# Fitting a minibinder to an antitoxin

A phenylalanine projects from a long helix of the target, an antitoxin, with a glutamate one turn before it and a stretch of small and aliphatic residues after it.

Target sequence: MTTNTKFSEDIVPLSDLKINPGRVVSQVDKTHRPVLLTSRGRGVAVVQSVRDFEADAEERAFLKAVVQGLVDIEEGRTVSLADARKRLGLD

Starting minibinder, 81 residues: MKYKVRLFYYDNGYLEEVKEEEYSLEELFRIAEDIFEEFPDAKLTLRIIKNKNGNRVIIFILTIEEEGRKRKEIFYILLED

Backbone model:
């Protein structure tokens, strides 16, 4: 999650989504904050823009790759400078 | 061709500095060569992932261990179009 839900603005009854789904979609697109949908006073779902969802996924993929690289170093799965040059297209 | 590179410098597990600079691959490898000359026990890994646009992101991790167990880590992140 790249931004925080704002309790005063981003808690929306499910019935409001039924009435005007475009408003909820526009809100998450414009604010970059997820909306919490409630029913009978309980949180039931989260609405997030596709763009923000993909950005969160991209950040997680990057961090995973960094962690895997650090594990590779700990386990001796390193590369030489020569091999790295070759893999990137430098002689 | 120059790539936008984000460099993360760690000292004993603490992030000390983040820089954004532009380097060619030859310049990046020159820097890495200089590090290996000074610290022959340095270690290197290379990982490639794709970003949301399908472009390659190159993650280049270079670590240095010094006597007394002080450890420095340098992260190179290259965006390839």
């Amino acid at each position: 999650m790249t931004t925080n839900t704002k309790f005063s603005e981003d808690i929306v009854p499910l019935s409001d989504l039924k009435i005007n789904p475009g408003r909820v979609v526009s809100q998450v697109d414009k604010t970059h904050r997820p909306v919490l949908l409630t029913s009978r006073g309980r949180g039931v779902a989260v609405v997030q823009s596709v763009r923000d969802f993909e950005a969160d996924a991209e950040e997680r993929a990057f961090l995973k790759a960094v962690v895997q690289g650090l594990v590779d170093i700990e386990e001796g799965r390193t590369v030489s400078l020569a091999d790295a040059r070759k893999r990137l297209g430098l002689d | 061709m120059k790539y936008k590179v984000r460099l993360f410098y760690y000292d004993n597990g603490y992030l000390e500095e983040v820089k954004e600079e532009e380097y060619s691959l030859e310049e990046l490898f020159r820097i890495a060569e200089d590090i290996f000359e000074e610290f022959p026990d340095a270690k290197l890994t290379l990982r490639i992932i794709k970003n949301k646009n399908g472009n390659r992101v190159i993650i280049f991790i270079l670590t240095i261990e010094e006597e007394g167990r002080k450890r420095k880590e340098i992260f190179y992140i290259l965006l390839e179009d």

The binder lays its third and fourth strands along this helix, from that phenylalanine, Phe62, to Ile73. Binder Leu44 makes a backbone hydrogen bond with target Val79, and the binder's helix meets the target's Leu81, Leu88 and Leu90. All structures and outcomes here are computed predictions rather than measurements, and real binding may differ.

Each design mutates the binder that is the current lead, initially the starting sequence, and is compared with it. Mutations carry forward only when a design takes the lead.

## Leu25→Phe, Leu46→Ser and Ile59→Met

The design with Leu25→Phe, Leu46→Ser and Ile59→Met underperforms in silico. In the lead, Leu25 touches target Leu90, Leu46 meets target Ala84, Arg87 and Leu88, and Ile59 covers target Phe62 and Val66. The mutant cannot be placed reliably. A small, polar serine may suit its nonpolar surroundings poorly, but any of the mutations could be responsible.

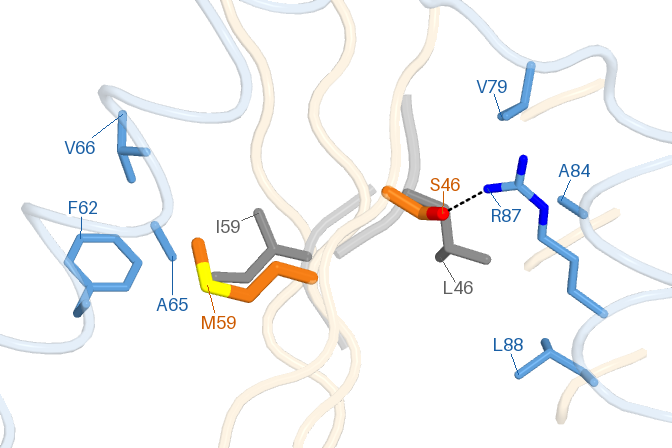
Ile59→Met and Leu46→Ser, with old side chains in gray, new ones in orange and target residues, including Phe62, Val66, Ala84 and Leu88, in blue. In every panel, a dashed line is a polar contact in that particular model; the description keeps to bonds found in a majority of the models.

## Leu46→Val and Arg71→Tyr

Leu46→Val with Arg71→Tyr leaves predicted binding about unchanged. The shorter valine only grazes target Val79, Ala84 and Arg87, while binder position 71 makes no lasting contact either way. Looser packing at 46 seems tolerable when the side chain stays nonpolar.

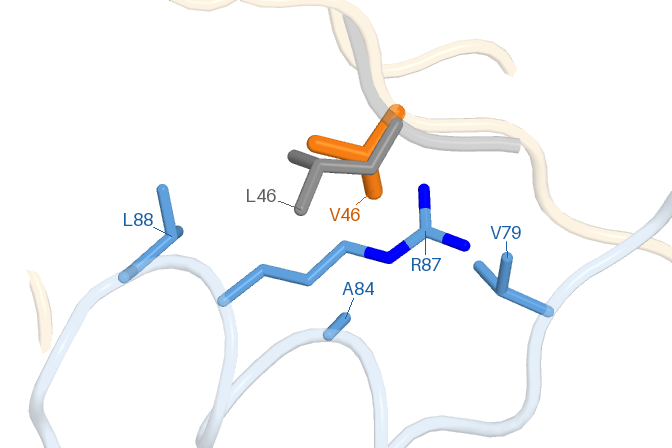
Leu46→Val beside target Val79, Ala84, Arg87 and Leu88.

## Leu44→Val, Ile61→Ser and Glu73→Met

The predicted effect of Leu44→Val, Ile61→Ser and Glu73→Met is strongly negative, and no dependable model of the complex emerges. In the lead, Leu44 rests on target Val79 and Leu81, and Ile61 on target Val66, Gly69, Leu70 and Ile73. Binder Glu73 has no steady partner, so disturbed packing at 44 or 61 is the likelier cause.

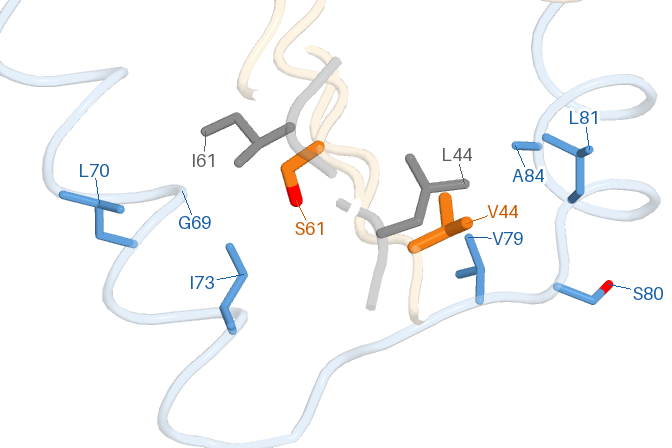
Leu44→Val and Ile61→Ser near target Gly69, Leu70, Ile73, Val79 and Leu81.

## Leu25→Glu, Phe29→Leu and Asn51→Arg

With Leu25→Glu, Phe29→Leu and Asn51→Arg, the binder is predicted to bind worse. Glu25 still touches target Leu90, but Leu29 lacks the ring's reach to target Leu81 and Ala84. Binder Arg47 also loses its hydrogen bond to target Gln68. New salt bridges, from binder Arg51 to target Glu58 and binder Glu33 to target Arg85, apparently do not compensate.

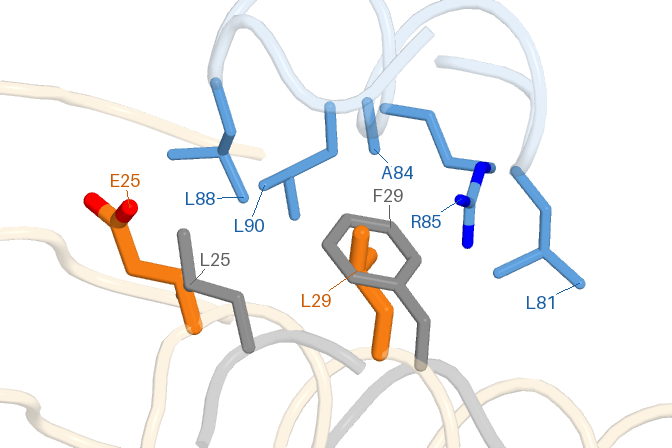
Phe29→Leu and Leu25→Glu among target Leu81, Ala84, Arg85, Leu88 and Leu90.

## Ile49→Tyr and Asn51→Gln

The design with Ile49→Tyr and Asn51→Gln outperforms the current lead in silico and replaces it. Tyr49 keeps isoleucine's contacts with target Phe62 and Ala65, adds Ala61, and hydrogen bonds to the Phe62 backbone. Gln51, a methylene longer than asparagine, turns a glancing contact with target Glu58 into a hydrogen bond. Together these gains plausibly outweigh packing lost at binder positions 43, 46 and 47.

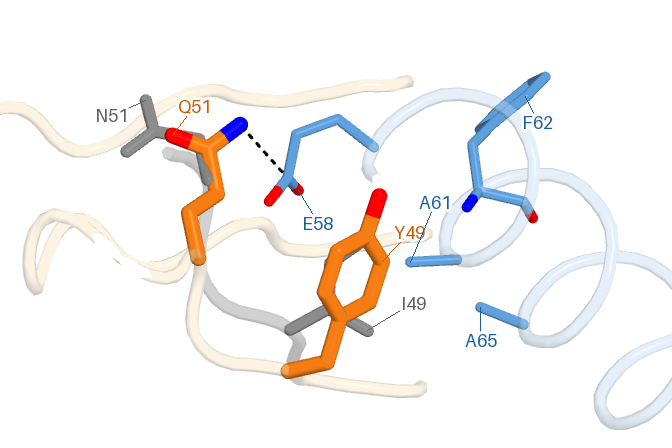
Ile49→Tyr and Asn51→Gln facing target Glu58, Ala61, Phe62 and Ala65.

## Phe36→Ile and Gln51→Tyr

Phe36→Ile and Gln51→Tyr give much worse predicted binding. They remove a ring that lies against target Leu81 and the amide that bonds to target Glu58. The resulting complex is too uncertain to show which matters more.

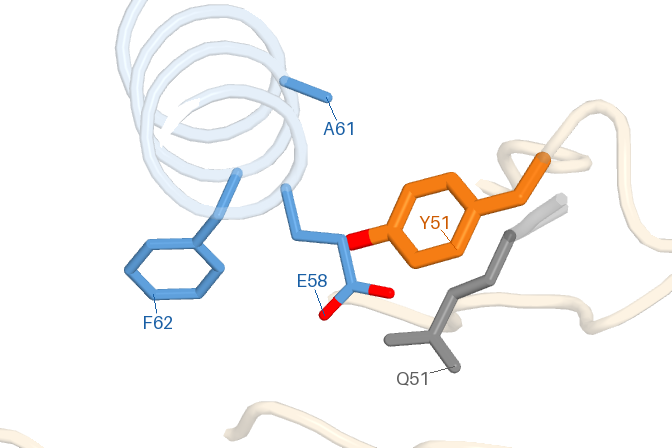
Gln51→Tyr near target Glu58, Ala61 and Phe62.

## Asn12→Asp and Arg47→Asn

The predicted effect of Asn12→Asp and Arg47→Asn is neutral. Binder position 12 stays out of steady contact. Asn47 gives up arginine's salt bridge to target Asp72 and its packing against Gln68, merely brushing the helix. That bridge may be dispensable, or offset by a new one between binder Glu33 and target Arg85.

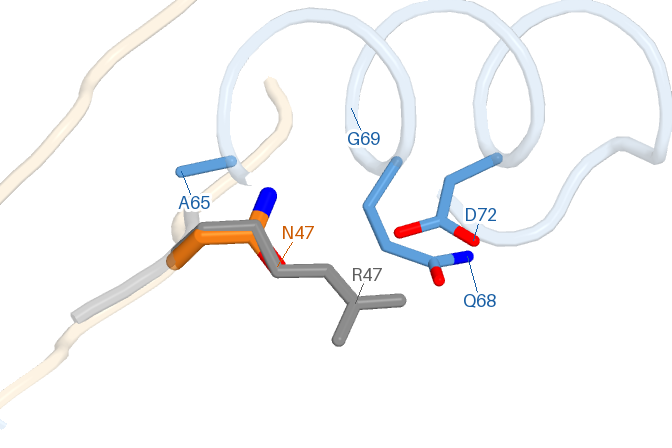
Arg47→Asn opposite target Ala65, Gln68, Gly69 and Asp72.

## Thr45→Glu and Thr63→Leu

With Thr45→Glu and Thr63→Leu, the design roughly matches the current lead in silico. Leu63 settles against target Ile73, which threonine hardly reaches. Glu45 exchanges contact with target Thr78 for Gly69 but brings negative charge close to target Asp72. Better packing and repulsion may cancel.

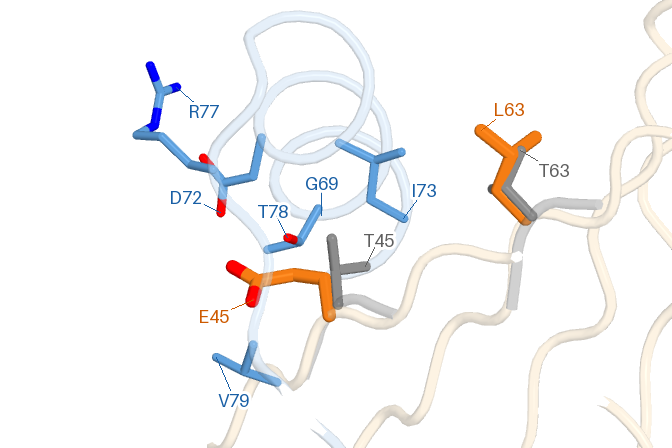
Thr45→Glu and Thr63→Leu near target Gly69, Asp72, Ile73 and Thr78.

## Thr45→Tyr and Arg47→Ile

Combining Thr45→Tyr with Arg47→Ile has a negative predicted effect. Tyr45 hydrogen bonds to target Asp72, while Ile47 forfeits the salt bridge there and touches target Ala65. Binder Tyr49 also loses its packing against target Phe62, and binder Ile59 against Ala65. Since the bridge can be lost without a net penalty, these shifts may be the greater cost.

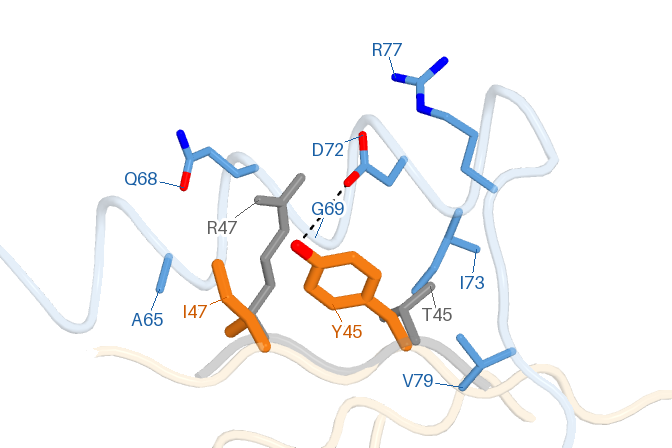
Thr45→Tyr and Arg47→Ile along target Ala65, Gln68, Asp72 and Ile73.

## Leu46→Met, Ile61→Val and Thr63→Val

Carrying Leu46→Met, Ile61→Val and Thr63→Val, the binder is predicted to bind better and becomes the current lead. Flexible Met46 keeps target Ala84 and Arg87 and regains Leu88. Val63 replaces a hydroxyl with a methyl and engages target Ile73 more fully. Val61 retains only target Gly69, releasing Val66 and Leu70, but binder Tyr10 and Leu15 now reach target Leu70 and Phe62, respectively. The nonpolar surface seems to fit better overall, though no single mutation can be credited.

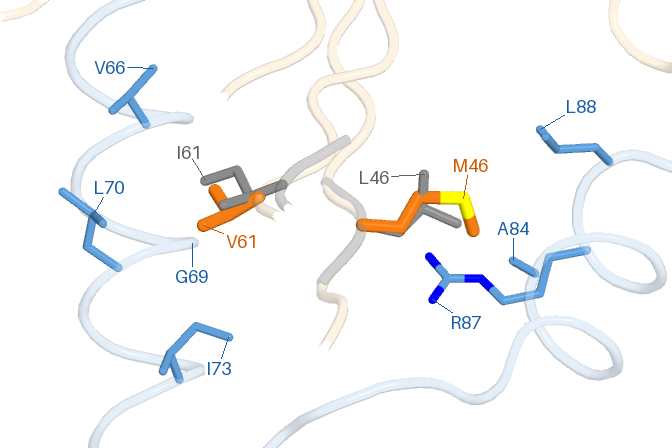
Leu46→Met and Ile61→Val with target Val66, Gly69, Leu70, Ala84, Arg87 and Leu88.

## Leu44→His and Phe60→Asn

The Leu44→His and Phe60→Asn design underperforms badly in silico and has no trustworthy bound arrangement. In the lead, Leu44 pairs its backbone with target Val79, while Phe60 only skims target Ala84 and Leu88. Polar replacements could upset that pairing or the binder's own fold.

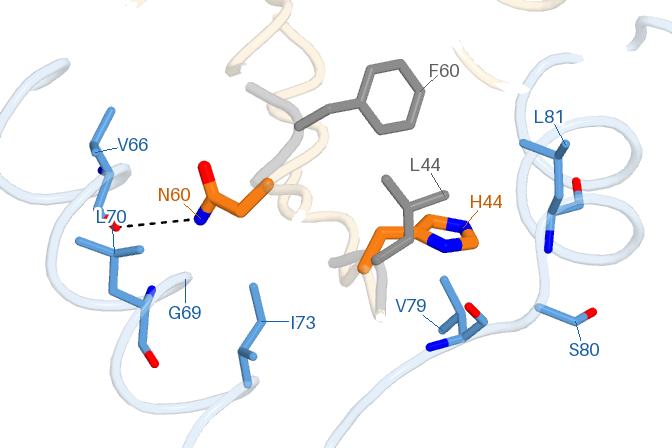
Leu44→His and Phe60→Asn with target residues including Ile73, Val79 and Leu81.

## Arg47→Asn and Tyr76→Arg

Arg47→Asn and Tyr76→Arg make little difference to predicted binding. Asn47 keeps target Gln68, shedding both the Asp72 salt bridge and a like-charge approach to target Arg77. Arg76 preserves tyrosine's contact with target Phe62 and adds a salt bridge to Glu58. With binder Tyr10 and Leu15 losing contacts, gains and losses appear balanced.

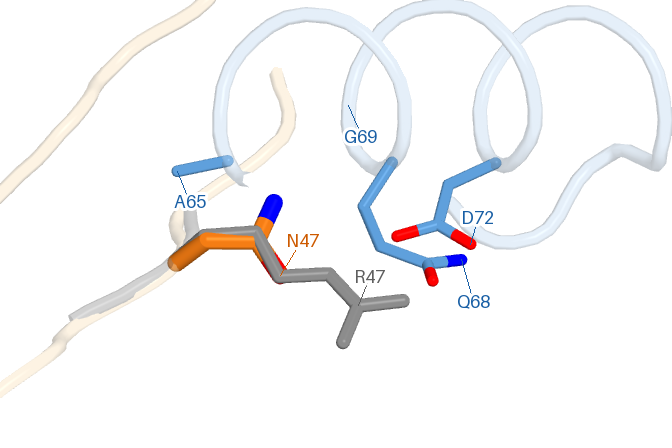
Arg47→Asn beside target Ala65, Gln68, Gly69 and Asp72.

## Ile35→Thr, Tyr49→Ile and Glu73→Lys

Ile35→Thr, Tyr49→Ile and Glu73→Lys have a large negative predicted effect. Tyr49 in the lead hydrogen bonds to target Glu58 and spreads over Ala61, Phe62 and Ala65, whereas isoleucine scarcely reaches Ala65. Binder positions 35 and 73 lack steady target contacts, so the lost tyrosine is the likeliest explanation, although indirect effects remain possible.

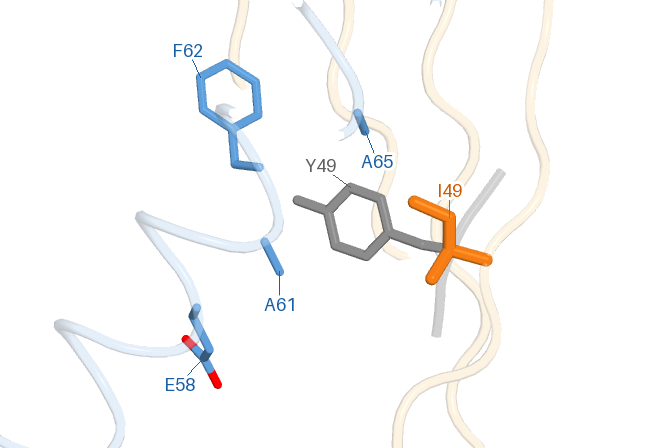
Tyr49→Ile facing target Glu58, Ala61, Phe62 and Ala65.

## Val63→Phe and Tyr76→Phe

After Val63→Phe and Tyr76→Phe, the binder is predicted to bind worse. Phe63 finds no partner beyond target Ile73, and Phe76 loses hold of target Phe62. Binder Tyr10 and Leu15 also leave target Leu70 and Phe62. Thinner coverage of Phe62 or excess bulk at 63 could explain the result.

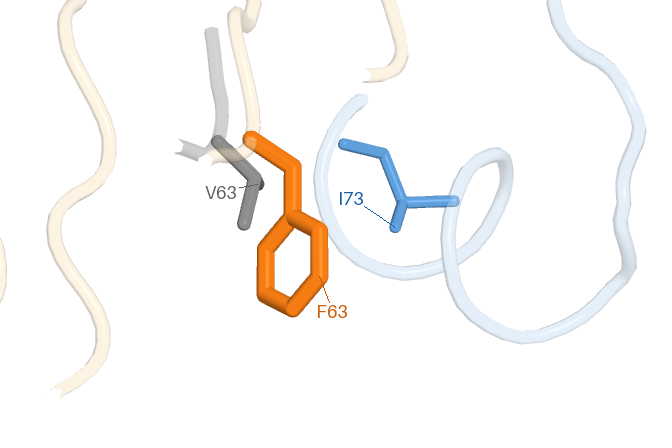
Val63→Phe next to target Ile73.

## Lys52→Met and Tyr76→Arg

The predicted effect of Lys52→Met and Tyr76→Arg is positive, and this design takes the lead. Lys52, in a binder loop, only grazes target Ala57, while methionine lies against target Phe53 and Glu54. Arg76 again bridges to target Glu58 while touching Phe62. Because Arg76 with Asn47 is neutral, the gain may come from Met52, from having Arg76 while keeping Arg47, or from both.

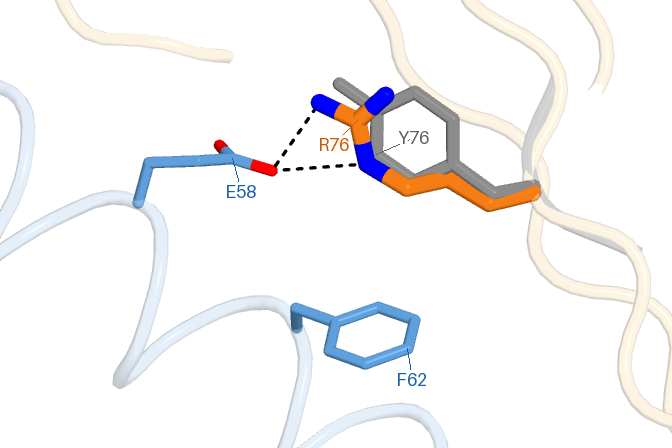
Tyr76→Arg beside target Glu58 and Phe62.

## Tyr10→Leu, Thr45→Ala and Ile59→Val

Tyr10→Leu, Thr45→Ala and Ile59→Val leave the design about level with the current lead in silico. Leu10 still meets target Leu70. Ala45 keeps target Ile73 and trades Asp72 and Thr78 for Gly69, while Val59 loses target Val66. New contacts from binder Lys43, Phe60 and Val61 may compensate for the smaller side chains.

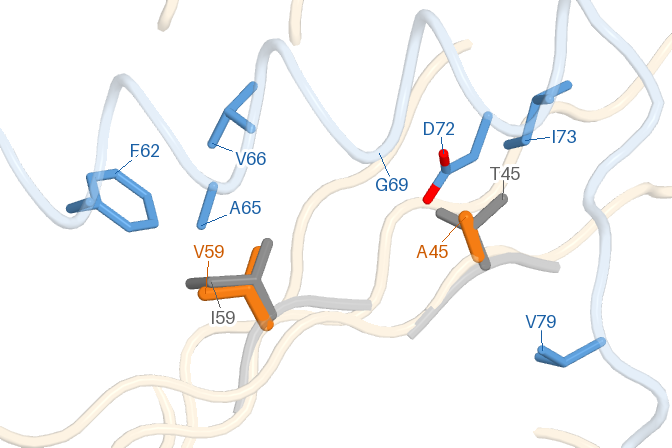
Thr45→Ala and Ile59→Val along target Phe62, Val66, Gly69, Asp72 and Ile73.

## What this target wants from a binder

The best design carries Leu46→Met, Ile49→Tyr, Asn51→Gln, Lys52→Met, Ile61→Val, Thr63→Val and Tyr76→Arg. It is predicted to bind far better than the start, through a confidently modelled interface.

Final sequence: MKYKVRLFYYDNGYLEEVKEEEYSLEELFRIAEDIFEEFPDAKLTMRIYKQMNGNRVIIFVLVIEEEGRKRKEIFRILLED

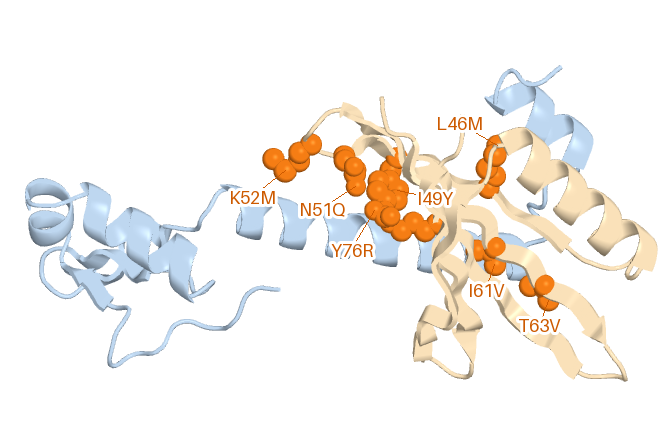
The final complex, with the target in pale blue, the binder in pale orange and side chains that differ from the start as orange spheres.

The predictions favor covering target Phe62 while giving target Glu58 polar partners. Tyrosine at binder position 49 and arginine at 76 each do both, glutamine at 51 adds a hydrogen bond, and methionine at 52 extends the interface to target Phe53.

Elsewhere they favor nonpolar packing: moderate aliphatic side chains at binder positions 59, 61 and 63 along the long helix, leucine at 44 beside target Val79, and Phe29, Phe36 and Met46 against the target's leucine-rich end. Binder positions 45 and 47 accept some variety, although tyrosine and isoleucine together there fare worse.

Designs that put polar residues at binder positions 44, 46, 60 or 61, remove the rings at 29, 36 or 49, or add rings at 51 or 63 all underperform in silico. Each of these mutations comes with others, so they are best treated as changes to avoid on suspicion, without proof against any one.